# Fitting an antibody to a PadR family regulator

How can one binder suit a surface where charged side chains, aromatic rings and exposed backbone lie close together? Polar groups need new partners when they give up water, while rings need a matching shape. Here the surface belongs to a PadR family transcriptional regulator from Lactobacillaceae, and the binder is an antibody Fv.

Target: MIQDISSQILKGILQGIMLLILDQQPEYGYGLGRKLNDYGLVAIPKGTIYPLLTTMEKRGLIEGRIQSSPAGPDRKYYFITAAGITAKNEFTNEWRQLENVVNKLLDKESKK

Starting design: VH: QITLKESGPTLVKPTQTLTLTCTFSGFSSSLSDPVISWIRQPPGKALEWLAYISFNGEKYYNPSLKSRLTVTKDTSKNQVVLTMTNMDPVDTATYYCARAYDGGYAYWGQGTLVTVSS VL: DIQMTQSPSSLSTSVGDRVTITCRASQDIDELLAWYQQKPGKAPKLLIYDVDVLQSGVASRFSGSGSGTDFTFTISSLQPEDVATYFCQQTKERPTTFGQGTKLEIK

This is the structural model for those sequences.
Amino acid sequence: MIQDISSQILKGILQGIMLLILDQQPEYGYGLGRKLNDYGLVAIPKGTIYPLLTTMEKRGLIEGRIQSSPAGPDRKYYFITAAGITAKNEFTNEWRQLENVVNKLLDKESKK
Amino acid sequence: QITLKESGPTLVKPTQTLTLTCTFSGFSSSLSDPVISWIRQPPGKALEWLAYISFNGEKYYNPSLKSRLTVTKDTSKNQVVLTMTNMDPVDTATYYCARAYDGGYAYWGQGTLVTVSS
Amino acid sequence: DIQMTQSPSSLSTSVGDRVTITCRASQDIDELLAWYQQKPGKAPKLLIYDVDVLQSGVASRFSGSGSGTDFTFTISSLQPEDVATYFCQQTKERPTTFGQGTKLEIK
């Protein structure tokens, strides 16, 4: 059940990770999937990424624009919004707090 | 409802210039102002991409045809115009305007058959 | 330009049969490939983009697979309304290019 456990954890953090990537540069759906893979989040299905992008756009966290691609036909690129930057920063703070809790518990585990 | 419609002549003589107009509607957001491509299909043959024009006026032409093509846009009329010079019988085709949407052309006009003949 | 070669050029089969059409790109196009259906006298209809993502409103019997240079389009159970020409498009680089099509008929 490693994949199911990774899927549950990933579901909780994927929006935050996608906002972090989009804060660096705009991306289209397939390109964002390539970037996630490059960071080590391999084999995330397009059926997970694309609906999440739609949801994030509806909530005003990102904005889609049709834009020329240097490598091909035009694509819908997603740009982070001010609300998206706020959500990214909230995710970063929540992650740092969670990381600290988990690390404290892992430190106790190693001393047994 | 998103719609696209081609208009222009259906018969053109060799050496003449073809002018086609794509009229579009149903795009409700300024950020979704369409990027329109022109694509043609000779009878029984593959589609051939010709040109596009973006919402900010950027243009791109198929290199094999670029000396013959001009694309322009009139946003006040919701129109994109293709001009193709020095028409030849091999240019006989159905001409489409289409809008790209995230990895493919999801919206097409009905097409207009242009015959180039003496 | 990237050439797209389809196979077969035509196919005649029965309602309920599984249909497979292939598309080969002349160079690596990753997963940047779309599939279209075109009926006589009509504009193309986008079925699949990014190799395996169904366009909204497209029946689940249509599917795609592949990566790099070799791609497959499948109809799991042929229906009478699927009589049409099918073709692929590479969307990796300009100019975007299309396969010549596969004409699908029912016996």

All structures and binding changes here are computed predictions, not experimental observations. Binder residues carry H: or L: for the heavy or light chain, and target residues have no prefix. Numbering runs sequentially along each chain, without an antibody scheme. Each step edits the parent, the best design so far, and is compared with it.

## The heavy chain around Asp74

Does H:Pro34→Ile + H:Ser37→Thr + H:Ala100→Val strengthen the binder's hold? The first two residues make no steady target contact, and H:Ala100, in CDR-H3, only brushes Ile66 and Asp74.

Yes, predicted binding strengthens greatly, and this variant becomes the parent. H:Val100 packs against Asp74, while the other two still lack steady contacts. H:Tyr52 and H:Phe55 gain hydrogen bonds to Asp74, and Arg75 trades a hydrogen bond with L:Thr91 for a salt bridge with H:Asp102. The branched side chains may seat the loops better, but no single edit can take the credit.

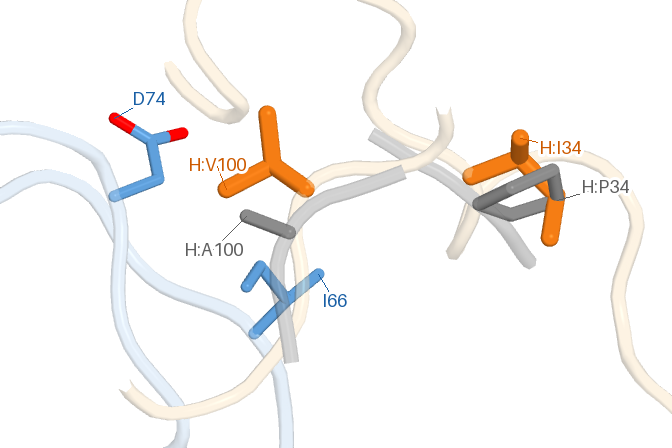
H:Ala100→Val and H:Pro34→Ile with Ile66 and Asp74, showing old side chains in gray, new ones in orange and target residues in blue. Dashes in these pictures mark polar contacts in a single prediction; the text follows the consensus of the predictions, so the two can differ.

Would H:Tyr52→Phe + H:Ser54→Ile + H:Asp102→Ser make a stronger or a weaker candidate? Both CDR-H2 residues hydrogen-bond to Asp74, while H:Asp102 pairs with Arg75 and rests against Lys76.

Weaker, the prediction suggests, so the parent stays. H:Phe52 keeps only its packing on Asp74, H:Ile54 grazes Ser68, and H:Ser102 scarcely reaches Arg75 and Lys76. Removing polar partners from charged target residues is the likely cost, even though L:Arg94 now pairs with Asp74.

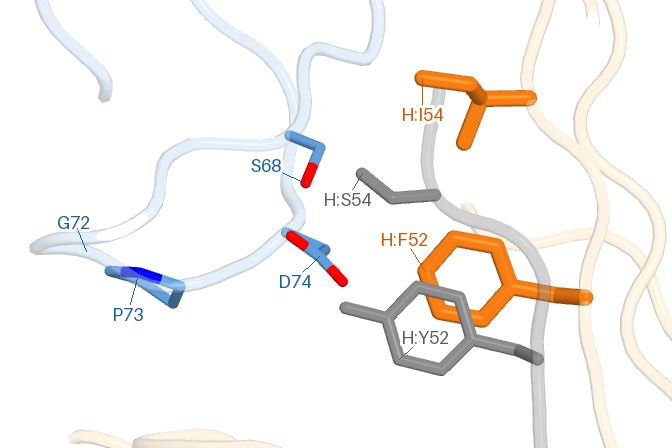
H:Tyr52→Phe and H:Ser54→Ile with Ser68, Gly72, Pro73 and Asp74.

What is the net effect of H:Phe55→Leu + L:Glu31→Arg + L:Asp50→Gly? H:Phe55 lies against Ile66 and Gln67 and makes a backbone hydrogen bond to Asp74. L:Glu31 contacts Tyr30 and pairs with Lys46. L:Asp50 touches Lys46, hydrogen-bonds to Tyr50 and pairs with Arg75.

A large net loss in predicted binding, and the edits are dropped. The variant cannot be placed reliably on the target, so its contacts are unknown. Removing acids and adding arginine near Lys46 and Arg75 plausibly spoils the charge match.

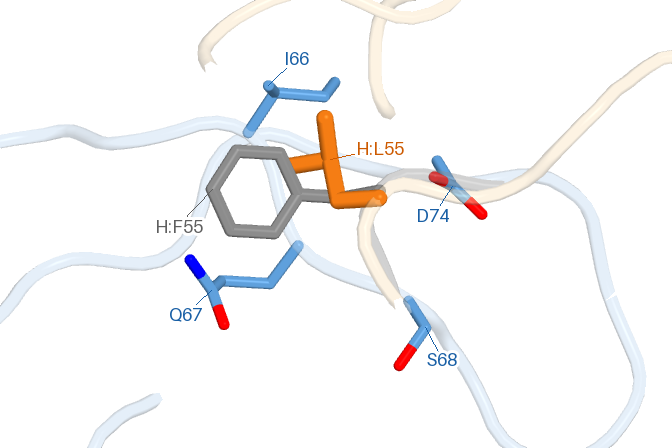
H:Phe55→Leu laid onto the parent's pose, with Ile66, Gln67, Ser68 and Asp74.

## The light chain against the loop and helices

How does L:Glu93→Ser affect the bound state? This CDR-L3 glutamate rests on Ala71 in the target's loop.

The modelled bound state is essentially unaltered, and the parent is kept. Serine only skims Ala71 and Gly72. The glutamate has no salt bridge to lose, which may explain the tolerance.

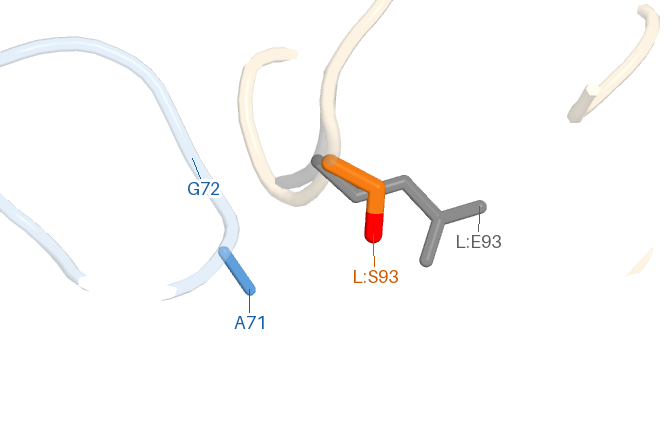
L:Glu93→Ser beside Ala71 and Gly72.

Does H:Asp102→Ile + L:Leu32→Ile + L:Tyr49→Ile tighten the hold? H:Asp102 contacts Arg75 and Lys76, L:Leu32 in CDR-L1 meets Tyr30, and the framework residue L:Tyr49 meets Tyr50.

No, predicted binding gets much weaker, and the parent stands. H:Ile102 touches Tyr50 and Lys76, and the light-chain isoleucines keep their tyrosine neighbours. Arg75, however, loses its salt bridges to H:Asp102 and L:Asp50. Lost charge pairing and the missing aromatic ring could both contribute.

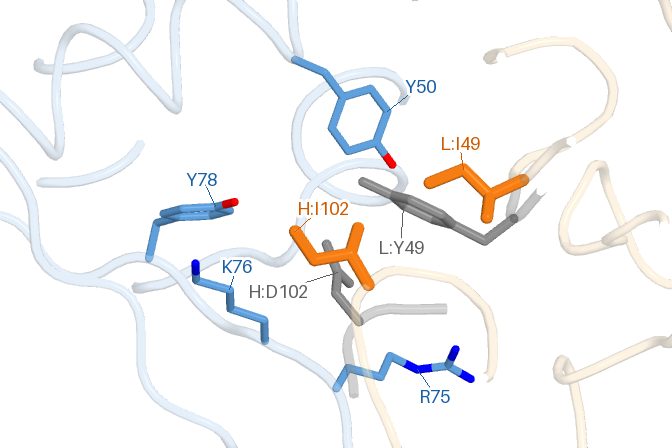
H:Asp102→Ile and L:Tyr49→Ile with Tyr50, Arg75, Lys76 and Tyr78.

Would L:Asp50→Ser alone give a stronger or a weaker candidate? This CDR-L2 aspartate contacts Lys46, hydrogen-bonds to Tyr50 and pairs with Arg75.

Weaker, by prediction, so aspartate stays. Serine retains only the Lys46 contact. Arg75 also loses its bridge to H:Asp102, though it gains backbone hydrogen bonds with L:Thr91 and L:Lys92. A short, neutral hydroxyl probably cannot replace the carboxylate among these donors and positive charges.

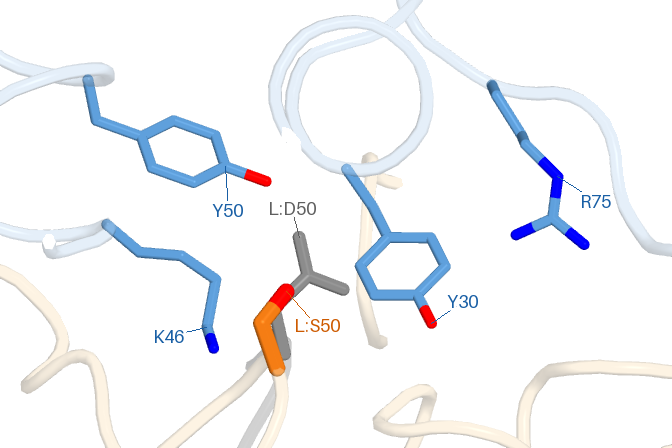
L:Asp50→Ser with Tyr30, Lys46, Tyr50 and Arg75.

What is the net effect of altering the parent by L:Val53→Tyr? The valine, also in CDR-L2, sits against the helical residues Lys46 and Tyr50.

A net gain in computed binding, and the edit is carried forward. Tyrosine keeps both contacts and adds Gly47. Glycine leaves the helix backbone exposed, and a broad ring may cover it well. Arg75 exchanges its bridges to H:Asp102 and L:Asp50 for backbone hydrogen bonds with L:Thr91 and L:Lys92, so those bridges appear dispensable here.

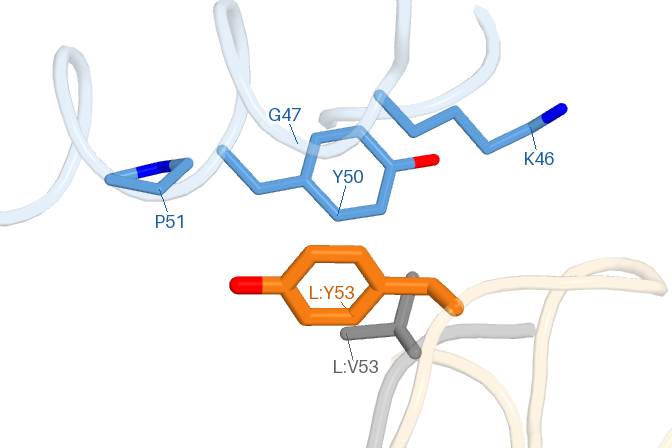
L:Val53→Tyr with Lys46, Gly47, Tyr50 and Pro51.

How would you characterise the impact of L:Asp50→Phe? In this parent, the aspartate touches Lys46 and Tyr50 and hydrogen-bonds to the latter.

The modelled bound state is strongly destabilised, and the edit is set aside. Phenylalanine lies against Tyr30 and Tyr50 but cannot make that hydrogen bond. H:Asp102 bonds to Tyr50 instead, while H:Tyr52 lets go of Asp74. Together with the serine result, this suggests that the position needs a compact, charged acceptor.

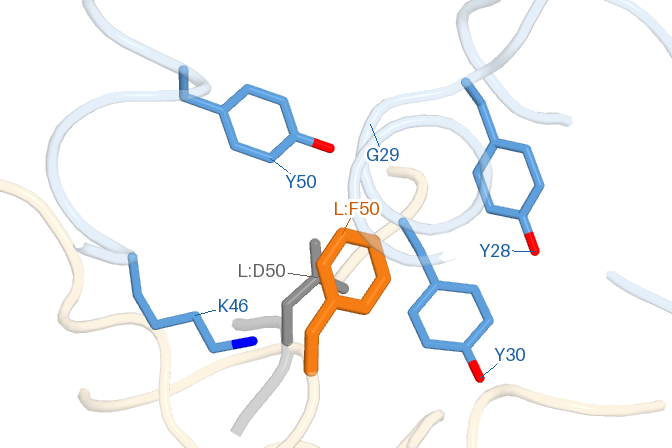
L:Asp50→Phe with Tyr28, Tyr30, Lys46 and Tyr50.

Does L:Tyr53→Leu strengthen the hold? The tyrosine spans Lys46, Gly47 and Tyr50.

No, binding is predicted to weaken sharply, so tyrosine stays. Leucine meets Lys46 and Tyr50 but misses Gly47, and L:Tyr49 slips off Tyr50. The salt bridges to Arg75 return without rescuing the variant. Hydrophobicity alone seems no substitute for the ring's reach and flatness.

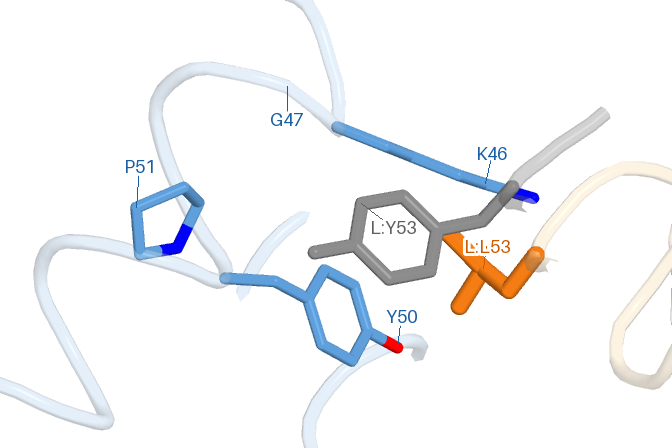
L:Tyr53→Leu with Lys46, Gly47, Tyr50 and Pro51.

## Ile66, the adjoining loop and the Gly47 patch

Would H:Val35→Ile be a stronger or a weaker candidate? This CDR-H1 valine packs against Ile66 on a target strand.

Weaker, the model indicates, and valine is retained. Although larger, isoleucine makes only glancing contact with Ile66 and Asp74, and L:Lys92 loses its bond to Arg75. The extra carbon may disturb an already close fit.

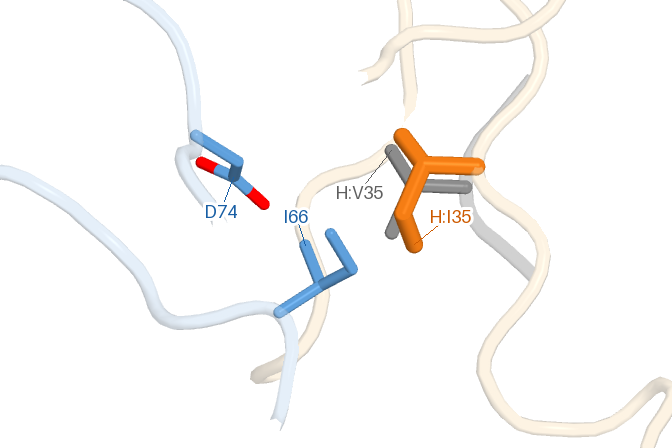
H:Val35→Ile beside Ile66 and Asp74.

What net effect follows from L:Thr91→Asp + L:Lys92→Glu + L:Arg94→Asn in CDR-L3? The first two make backbone hydrogen bonds with Arg75, and L:Arg94 bonds to the backbone of Ser69, Pro70, Ala71 and Gly72.

A large predicted loss, leaving the parent in place. The acids keep the backbone bonds but form no salt bridge with Arg75, and L:Asn94 merely rests on Pro73. Arginine is well suited to donating hydrogen bonds to backbone carbonyls, so its removal is a likely cause, though this step does not isolate it.

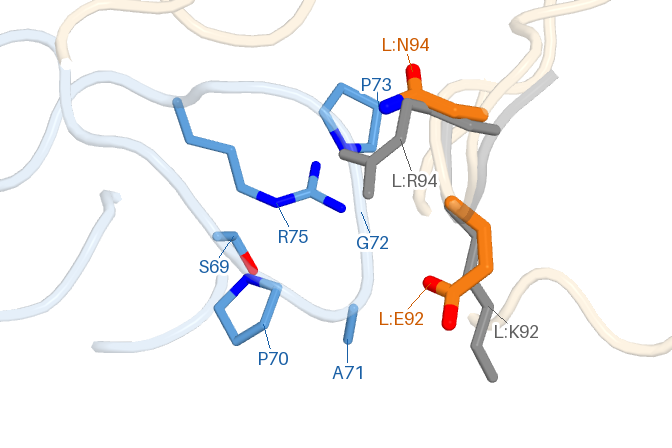
L:Arg94→Asn and L:Lys92→Glu with the Ser69 to Pro73 loop and Arg75.

What does L:Tyr53→Ser do to the bound state? The parent's ring covers Lys46, Gly47 and Tyr50.

The computed bound state is greatly destabilised, and the edit is dropped. Serine reaches only Tyr50. A hydroxyl without the ring is apparently insufficient: like valine and leucine, serine leaves Gly47 uncovered.

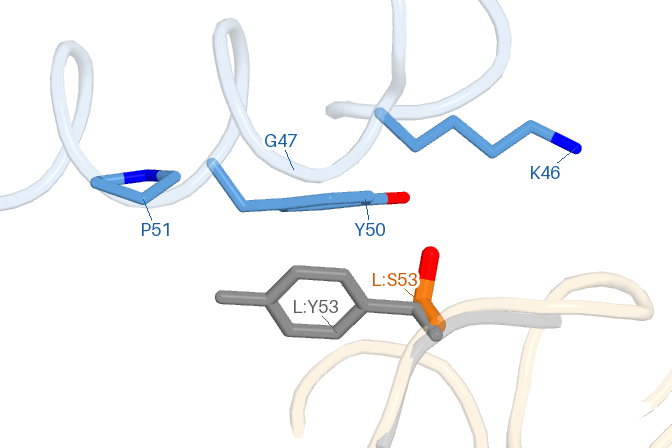
L:Tyr53→Ser with Lys46, Gly47, Tyr50 and Pro51.

Does L:Tyr53→Val + L:Thr91→Glu + L:Lys92→Glu improve the grip? The tyrosine lies over the Gly47 patch, and the other two make backbone hydrogen bonds with Arg75.

No, expected binding is far weaker, and the parent remains. Valine loses Gly47, L:Glu91 keeps its backbone bond, and L:Glu92 only brushes Ala71, Gly72 and Arg75. Losing the ring probably explains part of the decline, and again the added acids find no salt bridge.

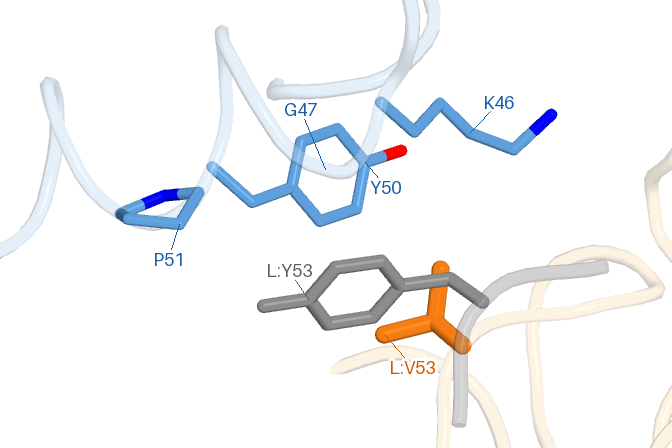
L:Tyr53→Val with Lys46, Gly47, Tyr50 and Pro51.

## The heavy chain beside Ser68, Asp74 and Lys76

Would H:Tyr101→Gly make a stronger or a weaker candidate? This CDR-H3 tyrosine lightly touches Asp74 and Lys76.

Stronger, according to the prediction, and the variant becomes the parent. Glycine itself hardly meets Lys76, but the surrounding contacts rearrange. Asp74 now hydrogen-bonds to H:Thr37 and H:Trp49 in place of H:Tyr52 and H:Ser54, while H:Tyr52 bonds to the Ser68 backbone. Removing an underused ring, or freeing the backbone, may let the target's loop settle better.

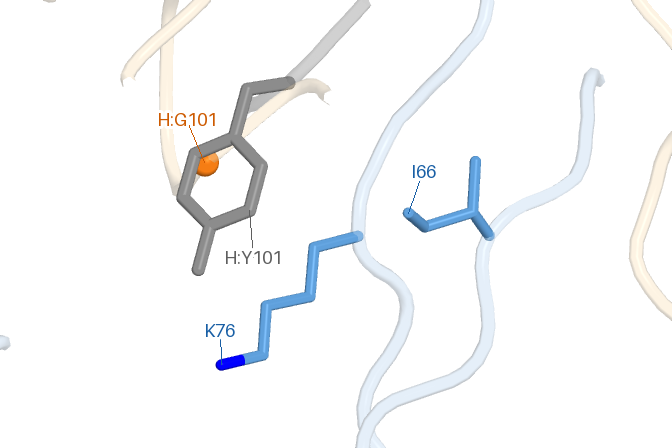
H:Tyr101→Gly with Ile66 and Lys76.

What is the net effect of H:Thr37→Arg + H:Tyr52→Leu + L:Tyr49→Phe? H:Thr37 hydrogen-bonds to Asp74, H:Tyr52 bonds to Ser68 and leans on Asp74, and L:Tyr49 contacts Tyr50.

A large net loss in modelled binding, so the parent is kept. H:Arg37 forms a salt bridge with Asp74, and L:Phe49 still meets Tyr50. However, H:Leu52 scarcely reaches Ser68 or Asp74, and the bonds from H:Trp49 to Asp74 and H:Phe55 to Ile66 disappear. Crowding by arginine, loss of the H:Tyr52 contacts, or both may outweigh the new charge pair.

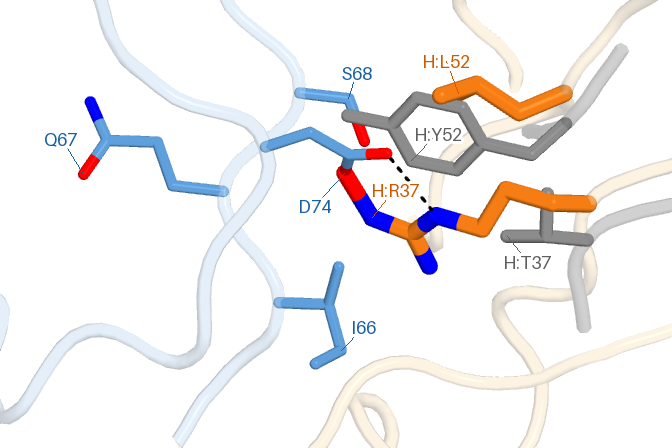
H:Tyr52→Leu and H:Thr37→Arg with Ile66, Gln67, Ser68 and Asp74.

## The whole interface

The best design of the series carries H:Pro34→Ile + H:Ser37→Thr + H:Ala100→Val + H:Tyr101→Gly + L:Val53→Tyr. It is predicted to bind far better than the start, with a confidently modelled interface.

Its sequence: VH: QITLKESGPTLVKPTQTLTLTCTFSGFSSSLSDIVITWIRQPPGKALEWLAYISFNGEKYYNPSLKSRLTVTKDTSKNQVVLTMTNMDPVDTATYYCARVGDGGYAYWGQGTLVTVSS VL: DIQMTQSPSSLSTSVGDRVTITCRASQDIDELLAWYQQKPGKAPKLLIYDVDYLQSGVASRFSGSGSGTDFTFTISSLQPEDVATYFCQQTKERPTTFGQGTKLEIK

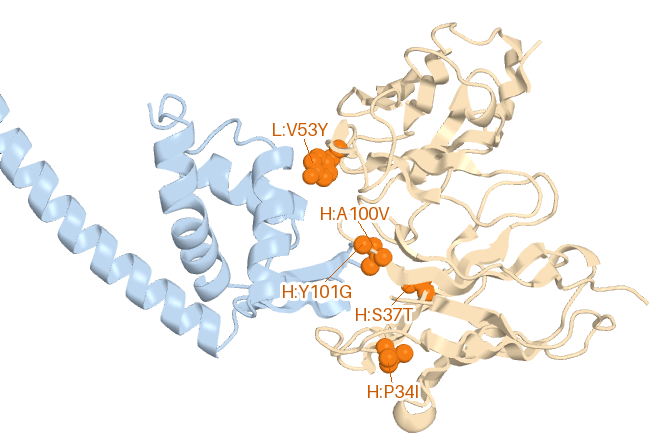
The final complex, with the target in pale blue, the binder in pale orange and side chains that differ from the start as orange spheres.

On the target's helical surface, the predictions favor a broad ring, L:Tyr53, across Lys46, Gly47 and Tyr50, and a small acid, L:Asp50, bonded to Tyr50. Single edits support both. Nearby, L:Asp52 pairs with Lys46, L:Tyr49 meets Tyr50, and L:Glu31 and L:Leu32 cover Tyr30.

Along the loop, they favor hydrogen-bond donors: H:Thr37, H:Trp49 and H:Tyr105 for Asp74, H:Tyr52 for Ser68, and L:Arg94 for the exposed backbone. This advice is less certain, resting on modelled contacts and combined edits. Compact H:Val35 and H:Val100 suit Ile66, glycine is preferred to tyrosine at H:101, and L:93 tolerates serine.

The predictions disfavor small or aliphatic residues at L:53, loss of the acid at L:50 and extra bulk at H:35. They also disfavor combinations that add acids at L:91 and L:92, or that give up the loop's hydrogen bonds, even when a new salt bridge forms.